# A minibinder at the strand edge of a DUF2147 protein

The target, a DUF2147 domain-containing protein from the PVC group: MKNFLLFTSFFLLILCQGFAGEEITGFWKTINEKTGRAECTIAIYEYQGKYYGRIVATFDEQGEIADTIDHPHDRAPAVLGNPYYAGLDIIWNLQKKGNKYTNGKILDPEKGRVYGAELWRQDDNLVVRGKLLCFGRNQIWLPVNEEELSGLFTQANLPAFIPNIPKVK

The starting design, a 78-residue minibinder: GLDGLSIDELKARLRALQREAAERHFDEADPELLERYLDRLAAEGPDAMRKFVRFLVTIVENGEPDPDQEELVEYDEN

Predicted structure:
Amino acid sequence: MKNFLLFTSFFLLILCQGFAGEEITGFWKTINEKTGRAECTIAIYEYQGKYYGRIVATFDEQGEIADTIDHPHDRAPAVLGNPYYAGLDIIWNLQKKGNKYTNGKILDPEKGRVYGAELWRQDDNLVVRGKLLCFGRNQIWLPVNEEELSGLFTQANLPAFIPNIPKVK
Amino acid sequence: GLDGLSIDELKARLRALQREAAERHFDEADPELLERYLDRLAAEGPDAMRKFVRFLVTIVENGEPDPDQEELVEYDEN
């Protein structure tokens, strides 16, 4: 019973995780509202004081991994240059204002449409608001646990990502 | 048709369409932001307002604009 120091260290790590409950950085699973199925895993990362989101994996209809950044396949023809979906930044320029991240943009890469974006935490989940003129529509993205992450790709270091803001046509 | 409507009548139509679109398809609608958009549209003229009526009709029906209406998309919040 000489492991009190290790237990104390793990307890401090748990407290740090609890303090980070308002942060949006990390990995999030998008959910198709009509089917209830996961579509993508998104990495939210910080770069030079602003926040961004990148597709790091996609899922097929069976819920299996389809594309990853290391093994991309499908392209987004509505985005200039026909980039792969995996590796594409779809959220950019969010600014933290209190408990919300605002003044950003979000891209629907299938339709090639850019909306205003606001993001905030709600319990363990991420609320993602797409804004069109004076309207807002919310989506709920779910956290991705470490076991899911280890199966997706080689480990990525946040905030090591450098943003590449897409252009549509 | 829309050609016979005054600026005030066009504003009233746009407010009604915004409420209907919000009820059908959205979780939130900002009425103060709408009024700023209406002021900008009125300053551009009735043709701009009629264009936005047609755009909002599409939003009420489909929850998103047609591809040909993409010029719309974002009035800056500034």

The site centres on target residues Leu132 to Asn138, which run from a loop into a strand. Binder residues Asp27, Glu28 and Asp30 lie alongside this stretch and form backbone hydrogen bonds with target Gly136 and Cys134. Binder helices pack around the nonpolar side chains of target Leu132, Leu133, Cys134 and Phe135, while the target's Lys111, Arg113, Arg129, Lys131 and Arg137 supply a positively charged border.

All structures and outcomes here are computed rather than measured, and real binding may differ.

## The paired strand and the loop after helix 3

The first trial changes binder alanine 29 to tryptophan and proline 65 to aspartate. Judged against the starting design, the variant's predicted hold on the target is far looser. Ala29 rests against target Phe135, and the Pro65 backbone hydrogen-bonds to target Arg113. The variant cannot be placed reliably. A bulky indole may crowd the strand, or losing proline may loosen the loop, but the effects cannot be separated.

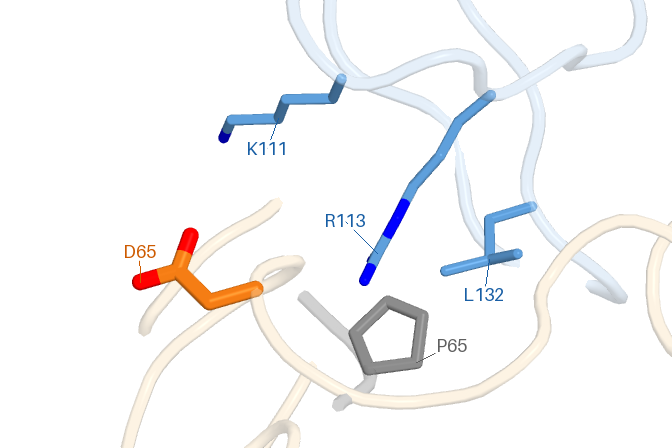
Proline 65 to aspartate, overlaid on the earlier pose near target Lys111, Arg113 and Leu132, with the old side chain gray, the new one orange and target residues blue. Each close-up shows one of several predicted models, with close polar atoms joined by dashes; only those that persist from model to model count as bonds in the text.

In the modelled complex, the glycine 63 to serine variant binds far less favorably than the starting design. The backbone of this loop glycine hydrogen-bonds to target Arg137, and with serine no dependable arrangement emerges. Glycine adopts backbone angles that are costly for other residues, which the loop may need to reach the arginine.

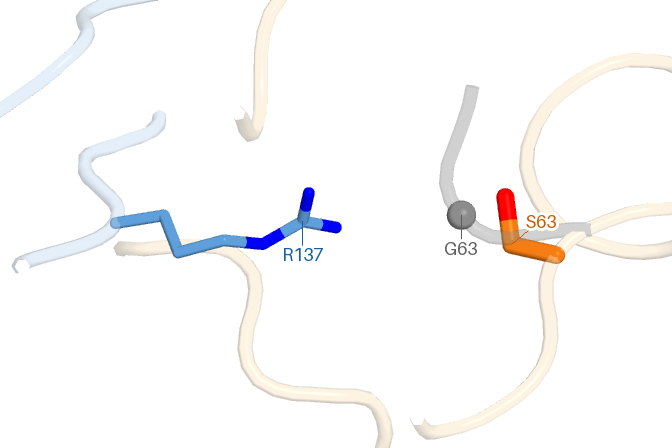
Glycine 63 to serine, overlaid on the earlier pose beside target Arg137.

The leucine 72 to valine variant is predicted to engage the target about as strongly as the starting design. Either side chain, on binder helix 4, only grazes target Leu133, so shortening it probably costs little. The mutation is not kept.

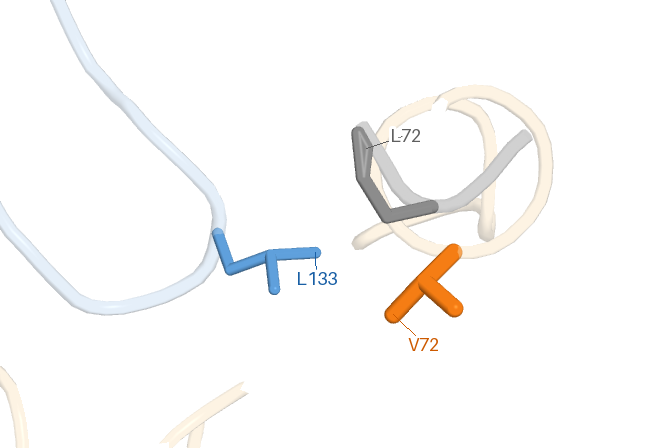
Leucine 72 to valine, with target Leu133.

With glutamate 28 changed to leucine, the complex is expected to be far looser than with the starting design. Glu28 pairs its backbone with target Gly136, while its side chain lies against target Arg129 and forms a salt bridge. The variant's position is uncertain, but leucine cannot offer that charge pairing, which may help anchor the strand.

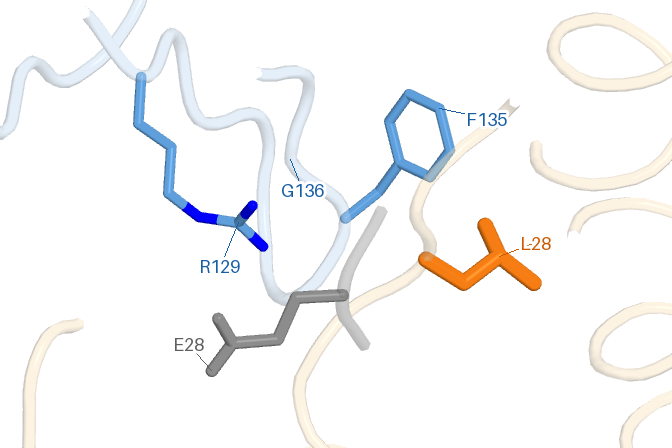
Glutamate 28 to leucine, with target Arg129, Phe135 and Gly136.

Changing glycine 63 to tyrosine together with glutamate 77 to tyrosine is predicted to make a far looser binder than the starting design. Gly63 contacts target Arg137, and Glu77 on helix 4 forms a salt bridge with target Lys131, though it also lies near the like charge of target Glu118. The new contacts are unresolved. Given the serine result, losing Gly63 could be enough, but neither mutation is isolated.

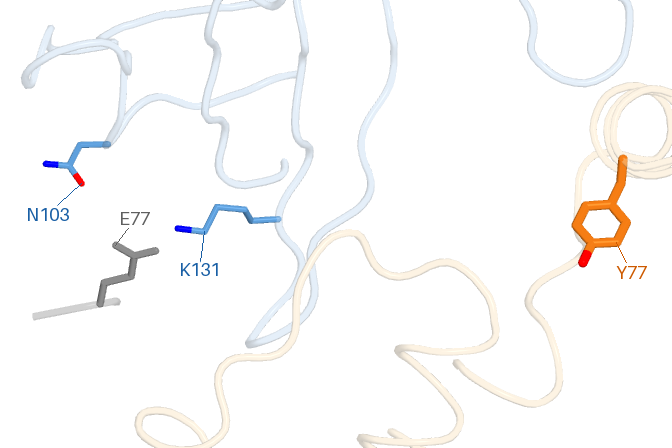
Glutamate 77 to tyrosine, overlaid on the earlier pose near target Asn103 and Lys131.

## Around target Phe135 and the charged border

Judged against the starting design, still the best so far, the leucine 56 to valine variant has a far looser computed hold. Leu56 reaches from helix 3 to target Phe135. The model gives no trustworthy placement for the variant; valine is shorter and less suited to helices, so it may leave a gap beside the ring or unsettle the fold.

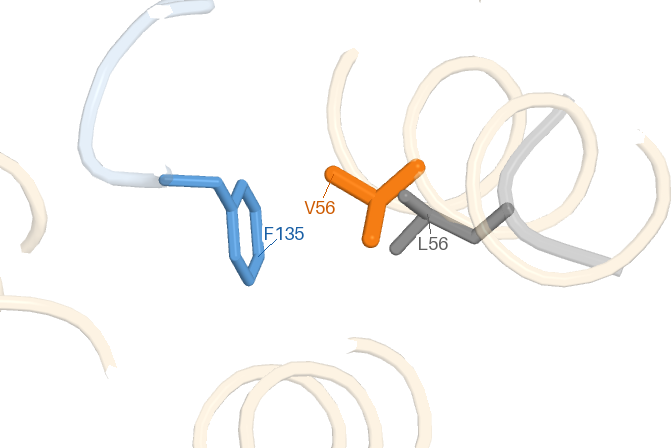
Leucine 56 to valine, with target Phe135.

A variant combining phenylalanine 26 to proline with phenylalanine 52 to methionine binds less favorably in the model than the best design so far. Phe26 lies across target Phe135, Gly136 and Arg137, and Phe52 on helix 3 touches target Leu133. How the variant sits is unclear. Losing either ring could weaken packing, and proline also restricts the backbone just before the binder strand.

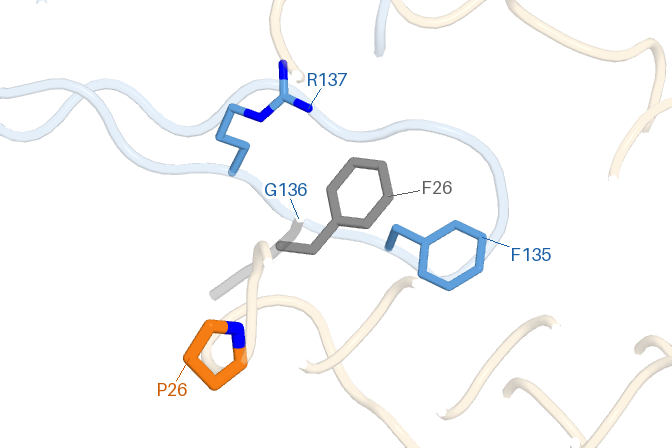
Phenylalanine 26 to proline, overlaid on the earlier pose with target Phe135, Gly136 and Arg137.

With phenylalanine 26 changed to serine and aspartate 27 to lysine, the binder is predicted to engage the target far less strongly than the best design so far. Next to the packed Phe26 ring, Asp27 hydrogen-bonds to the backbones of target Gly136 and Asn138. No reliable complex emerges. Serine removes nonpolar surface and lysine brings positive charge near target Arg137, so either could contribute.

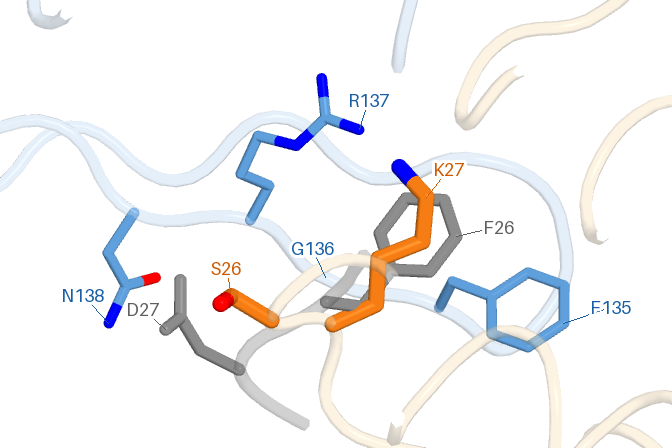
Phenylalanine 26 to serine and aspartate 27 to lysine, overlaid on the earlier pose along target Phe135 to Asn138.

The complex bearing aspartate 27 to serine alone is expected to be looser than that of the best design so far. Serine could in principle keep the backbone pairing with target Gly136, although its contacts cannot be established. Aspartate may be better able to reach the backbone of target Asn138, and its charge suits the basic surroundings.

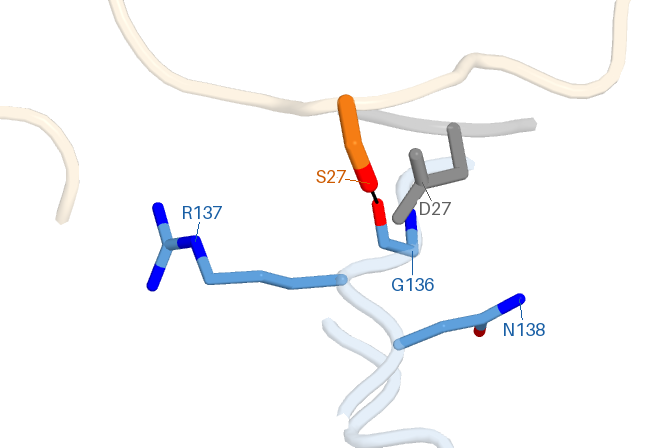
Aspartate 27 to serine, with target Gly136, Arg137 and Asn138.

Changing glutamate 77 to arginine is predicted to give a looser binder than the best design so far. The reversal would relieve repulsion from target Glu118 but sacrifice the salt bridge to target Lys131. The variant's geometry is uncertain, yet the outcome suggests that complementing the nearby positive charge matters more.

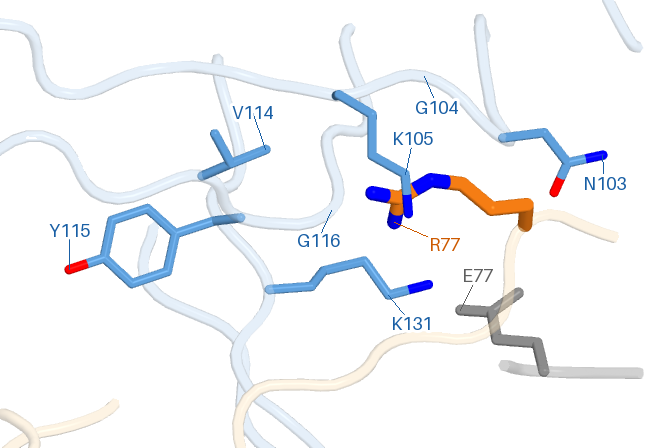
Glutamate 77 to arginine, overlaid on the earlier pose near target residues including Lys105, Tyr115 and Lys131.

The next trial changes alanine 22 to glutamate and leucine 72 to methionine. Against the best design so far, its modelled hold is far looser, with no well-defined placement. Ala22 on helix 1 sits against target Phe135, whereas Leu72 only brushes target Leu133. Because position 72 tolerates valine, a larger, charged residue beside the ring is the more plausible cause, though methionine is not tested alone.

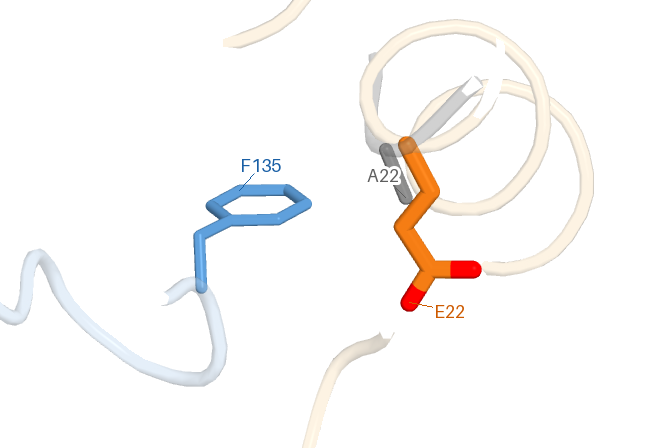
Alanine 22 to glutamate, overlaid on the earlier pose beside target Phe135.

In the modelled complex, the glutamate 28 to aspartate variant binds more favorably than the best design so far, and it is carried forward. Asp28 keeps the salt bridge to target Arg129 and the backbone bond to Gly136, but no longer packs against the arginine. Binder Phe26 also trades contact with target Arg137 for Leu132. Together with the leucine result, this suggests that the charge is what matters and that a shorter, less flexible side chain presents it better.

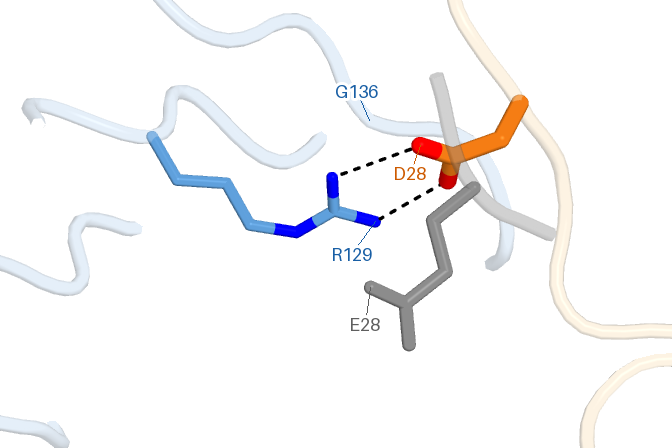
Glutamate 28 to aspartate, with target Arg129 and Gly136.

The glutamine 18 to tyrosine variant is predicted to engage the target less strongly than the best design so far, which now carries Asp28. Gln18 on helix 1 touches target Phe135. Tyrosine retains that contact, packs against target Cys134 and hydrogen-bonds to its backbone, while binder Glu64 gains packing against target Lys111. These added contacts do not explain the result, and Gln18 stays.

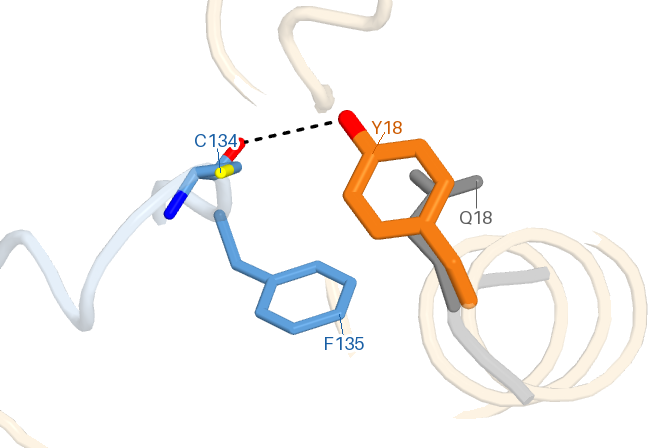
Glutamine 18 to tyrosine, with target Cys134 and Phe135.

## The Lys111 to Tyr115 patch and the Leu133 loop

With leucine 14 changed to alanine and glutamate 64 to aspartate, the complex is expected to be tighter than with the best design so far, and both mutations are kept. Position 14 on helix 1 makes no lasting target contact in either form. In the Asp28 design, loop residue Glu64 packs and forms a salt bridge with target Arg113. Asp64 instead bridges to target Lys111, rests against Arg113 and Tyr115, and hydrogen-bonds to Tyr115.

Binder Glu70 takes up a salt bridge with target Arg113, and Gln18 gains contact with target Cys134. This broader polar network is a plausible explanation, although an indirect effect of Ala14 cannot be excluded.

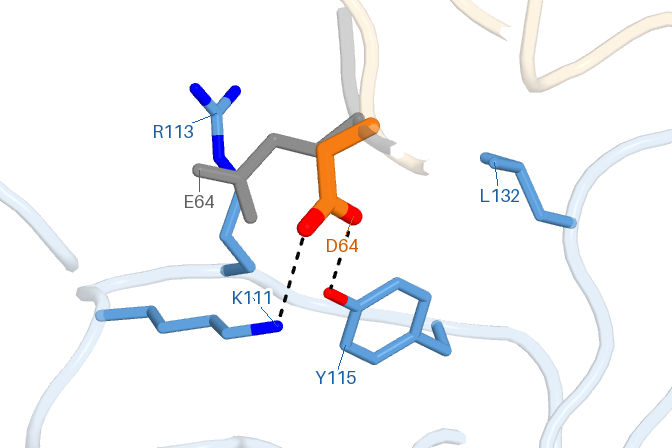
Glutamate 64 to aspartate, with target Lys111, Arg113, Tyr115 and Leu132.

Changing leucine 33 to lysine is predicted to leave binding neither tighter nor looser than in the best design so far. Leu33 on helix 2 lies against target Cys134. Lysine preserves that contact, probably through its hydrocarbon stem, and adds a hydrogen bond to the backbone of target Leu133. The extra bond brings no evident benefit, and Leu33 is retained.

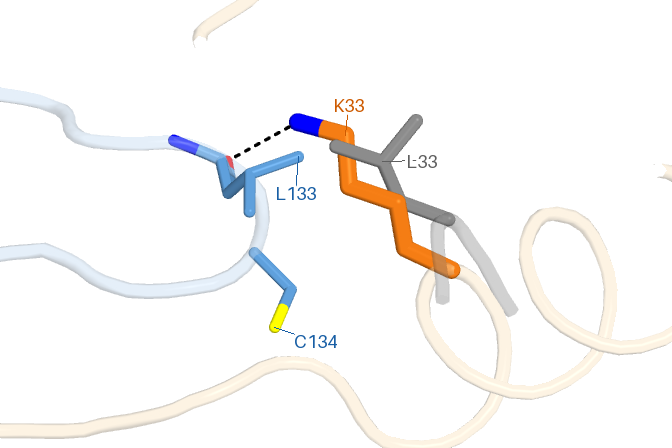
Leucine 33 to lysine, with target Leu133 and Cys134.

Judged against the best design so far, the phenylalanine 26 to isoleucine variant has a far looser predicted hold. Phe26 here covers target Leu132, Phe135 and Gly136, whereas the variant cannot be positioned with confidence. Hydrophobicity alone seems insufficient: a flat ring may fit over the target glycine in a way that isoleucine, like proline and serine, cannot.

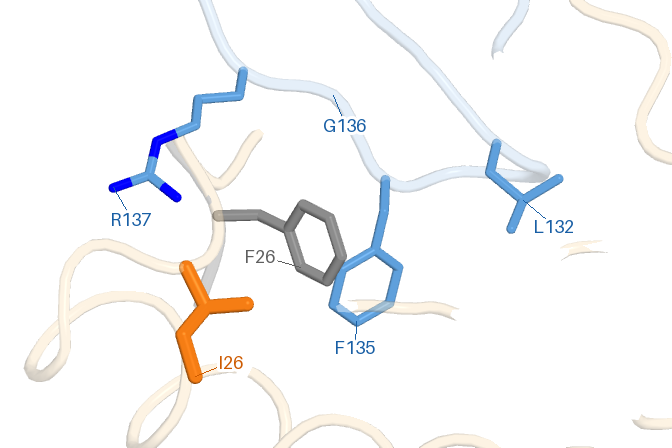
Phenylalanine 26 to isoleucine, with target Leu132, Phe135, Gly136 and Arg137.

In the modelled complex, the aspartate 76 to leucine variant binds more favorably than the best design so far, and the mutation is kept. Asp76 on helix 4 has no persistent partner on the target, but Leu76 packs against target Leu133. Binder Val73 also gains contact with Leu133, while Phe52 loses it. A nonpolar side chain here probably lets helix 4 shield that leucine from water more effectively.

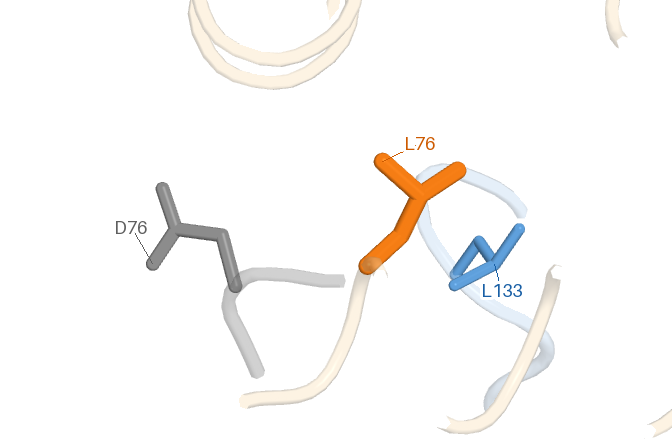
Aspartate 76 to leucine beside target Leu133, with the earlier binder overlaid on the variant's pose.

## The interface as a whole

The best design overall combines leucine 14 to alanine, glutamate 28 to aspartate, glutamate 64 to aspartate and aspartate 76 to leucine. It is predicted to bind far more favorably than the starting design, and its interface is modelled with confidence.

Its sequence: GLDGLSIDELKARARALQREAAERHFDDADPELLERYLDRLAAEGPDAMRKFVRFLVTIVENGDPDPDQEELVEYLEN

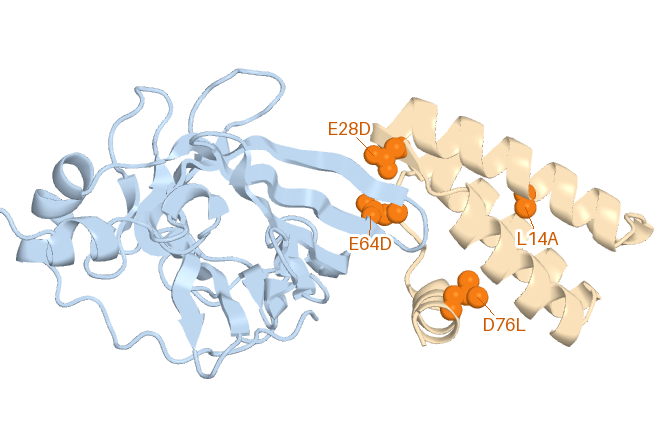
The whole final complex, with the target pale blue, the binder pale orange and side chains that differ from the start as orange spheres.

The predictions favor a binder that pairs residues 27 to 30 with the target backbone at Gly136 and Cys134 and closely surrounds target Phe135. That enclosure uses an aromatic ring at binder position 26, leucine at 56, isoleucine at 59 and small alanines at 21, 22 and 29. Binder Tyr37, Phe55, Val73 and Leu76 extend the nonpolar cover over target Leu133. Single mutations support the choices at 26, 56 and 76; the others rest on modelled contacts or paired mutations.

Along the basic border, the predictions favor acidic side chains: binder Asp27 beside target Arg137, Asp28 with Arg129, Asp64 with Lys111 and Tyr115, Glu70 with Arg113, and Glu77 with a lysine, which is Lys105 in the final complex. Binder positions 33 and 72 tolerate lysine and valine, respectively.

The predictions disfavor removing the negative charge at binder positions 27 or 28, reversing it at 77, replacing Gly63 or Phe26, shortening Leu56 and placing tyrosine at 18. Less certainly, they argue against larger residues at 22 and 29. Side-chain shape and charge appear to be better guides at this site than added contacts alone.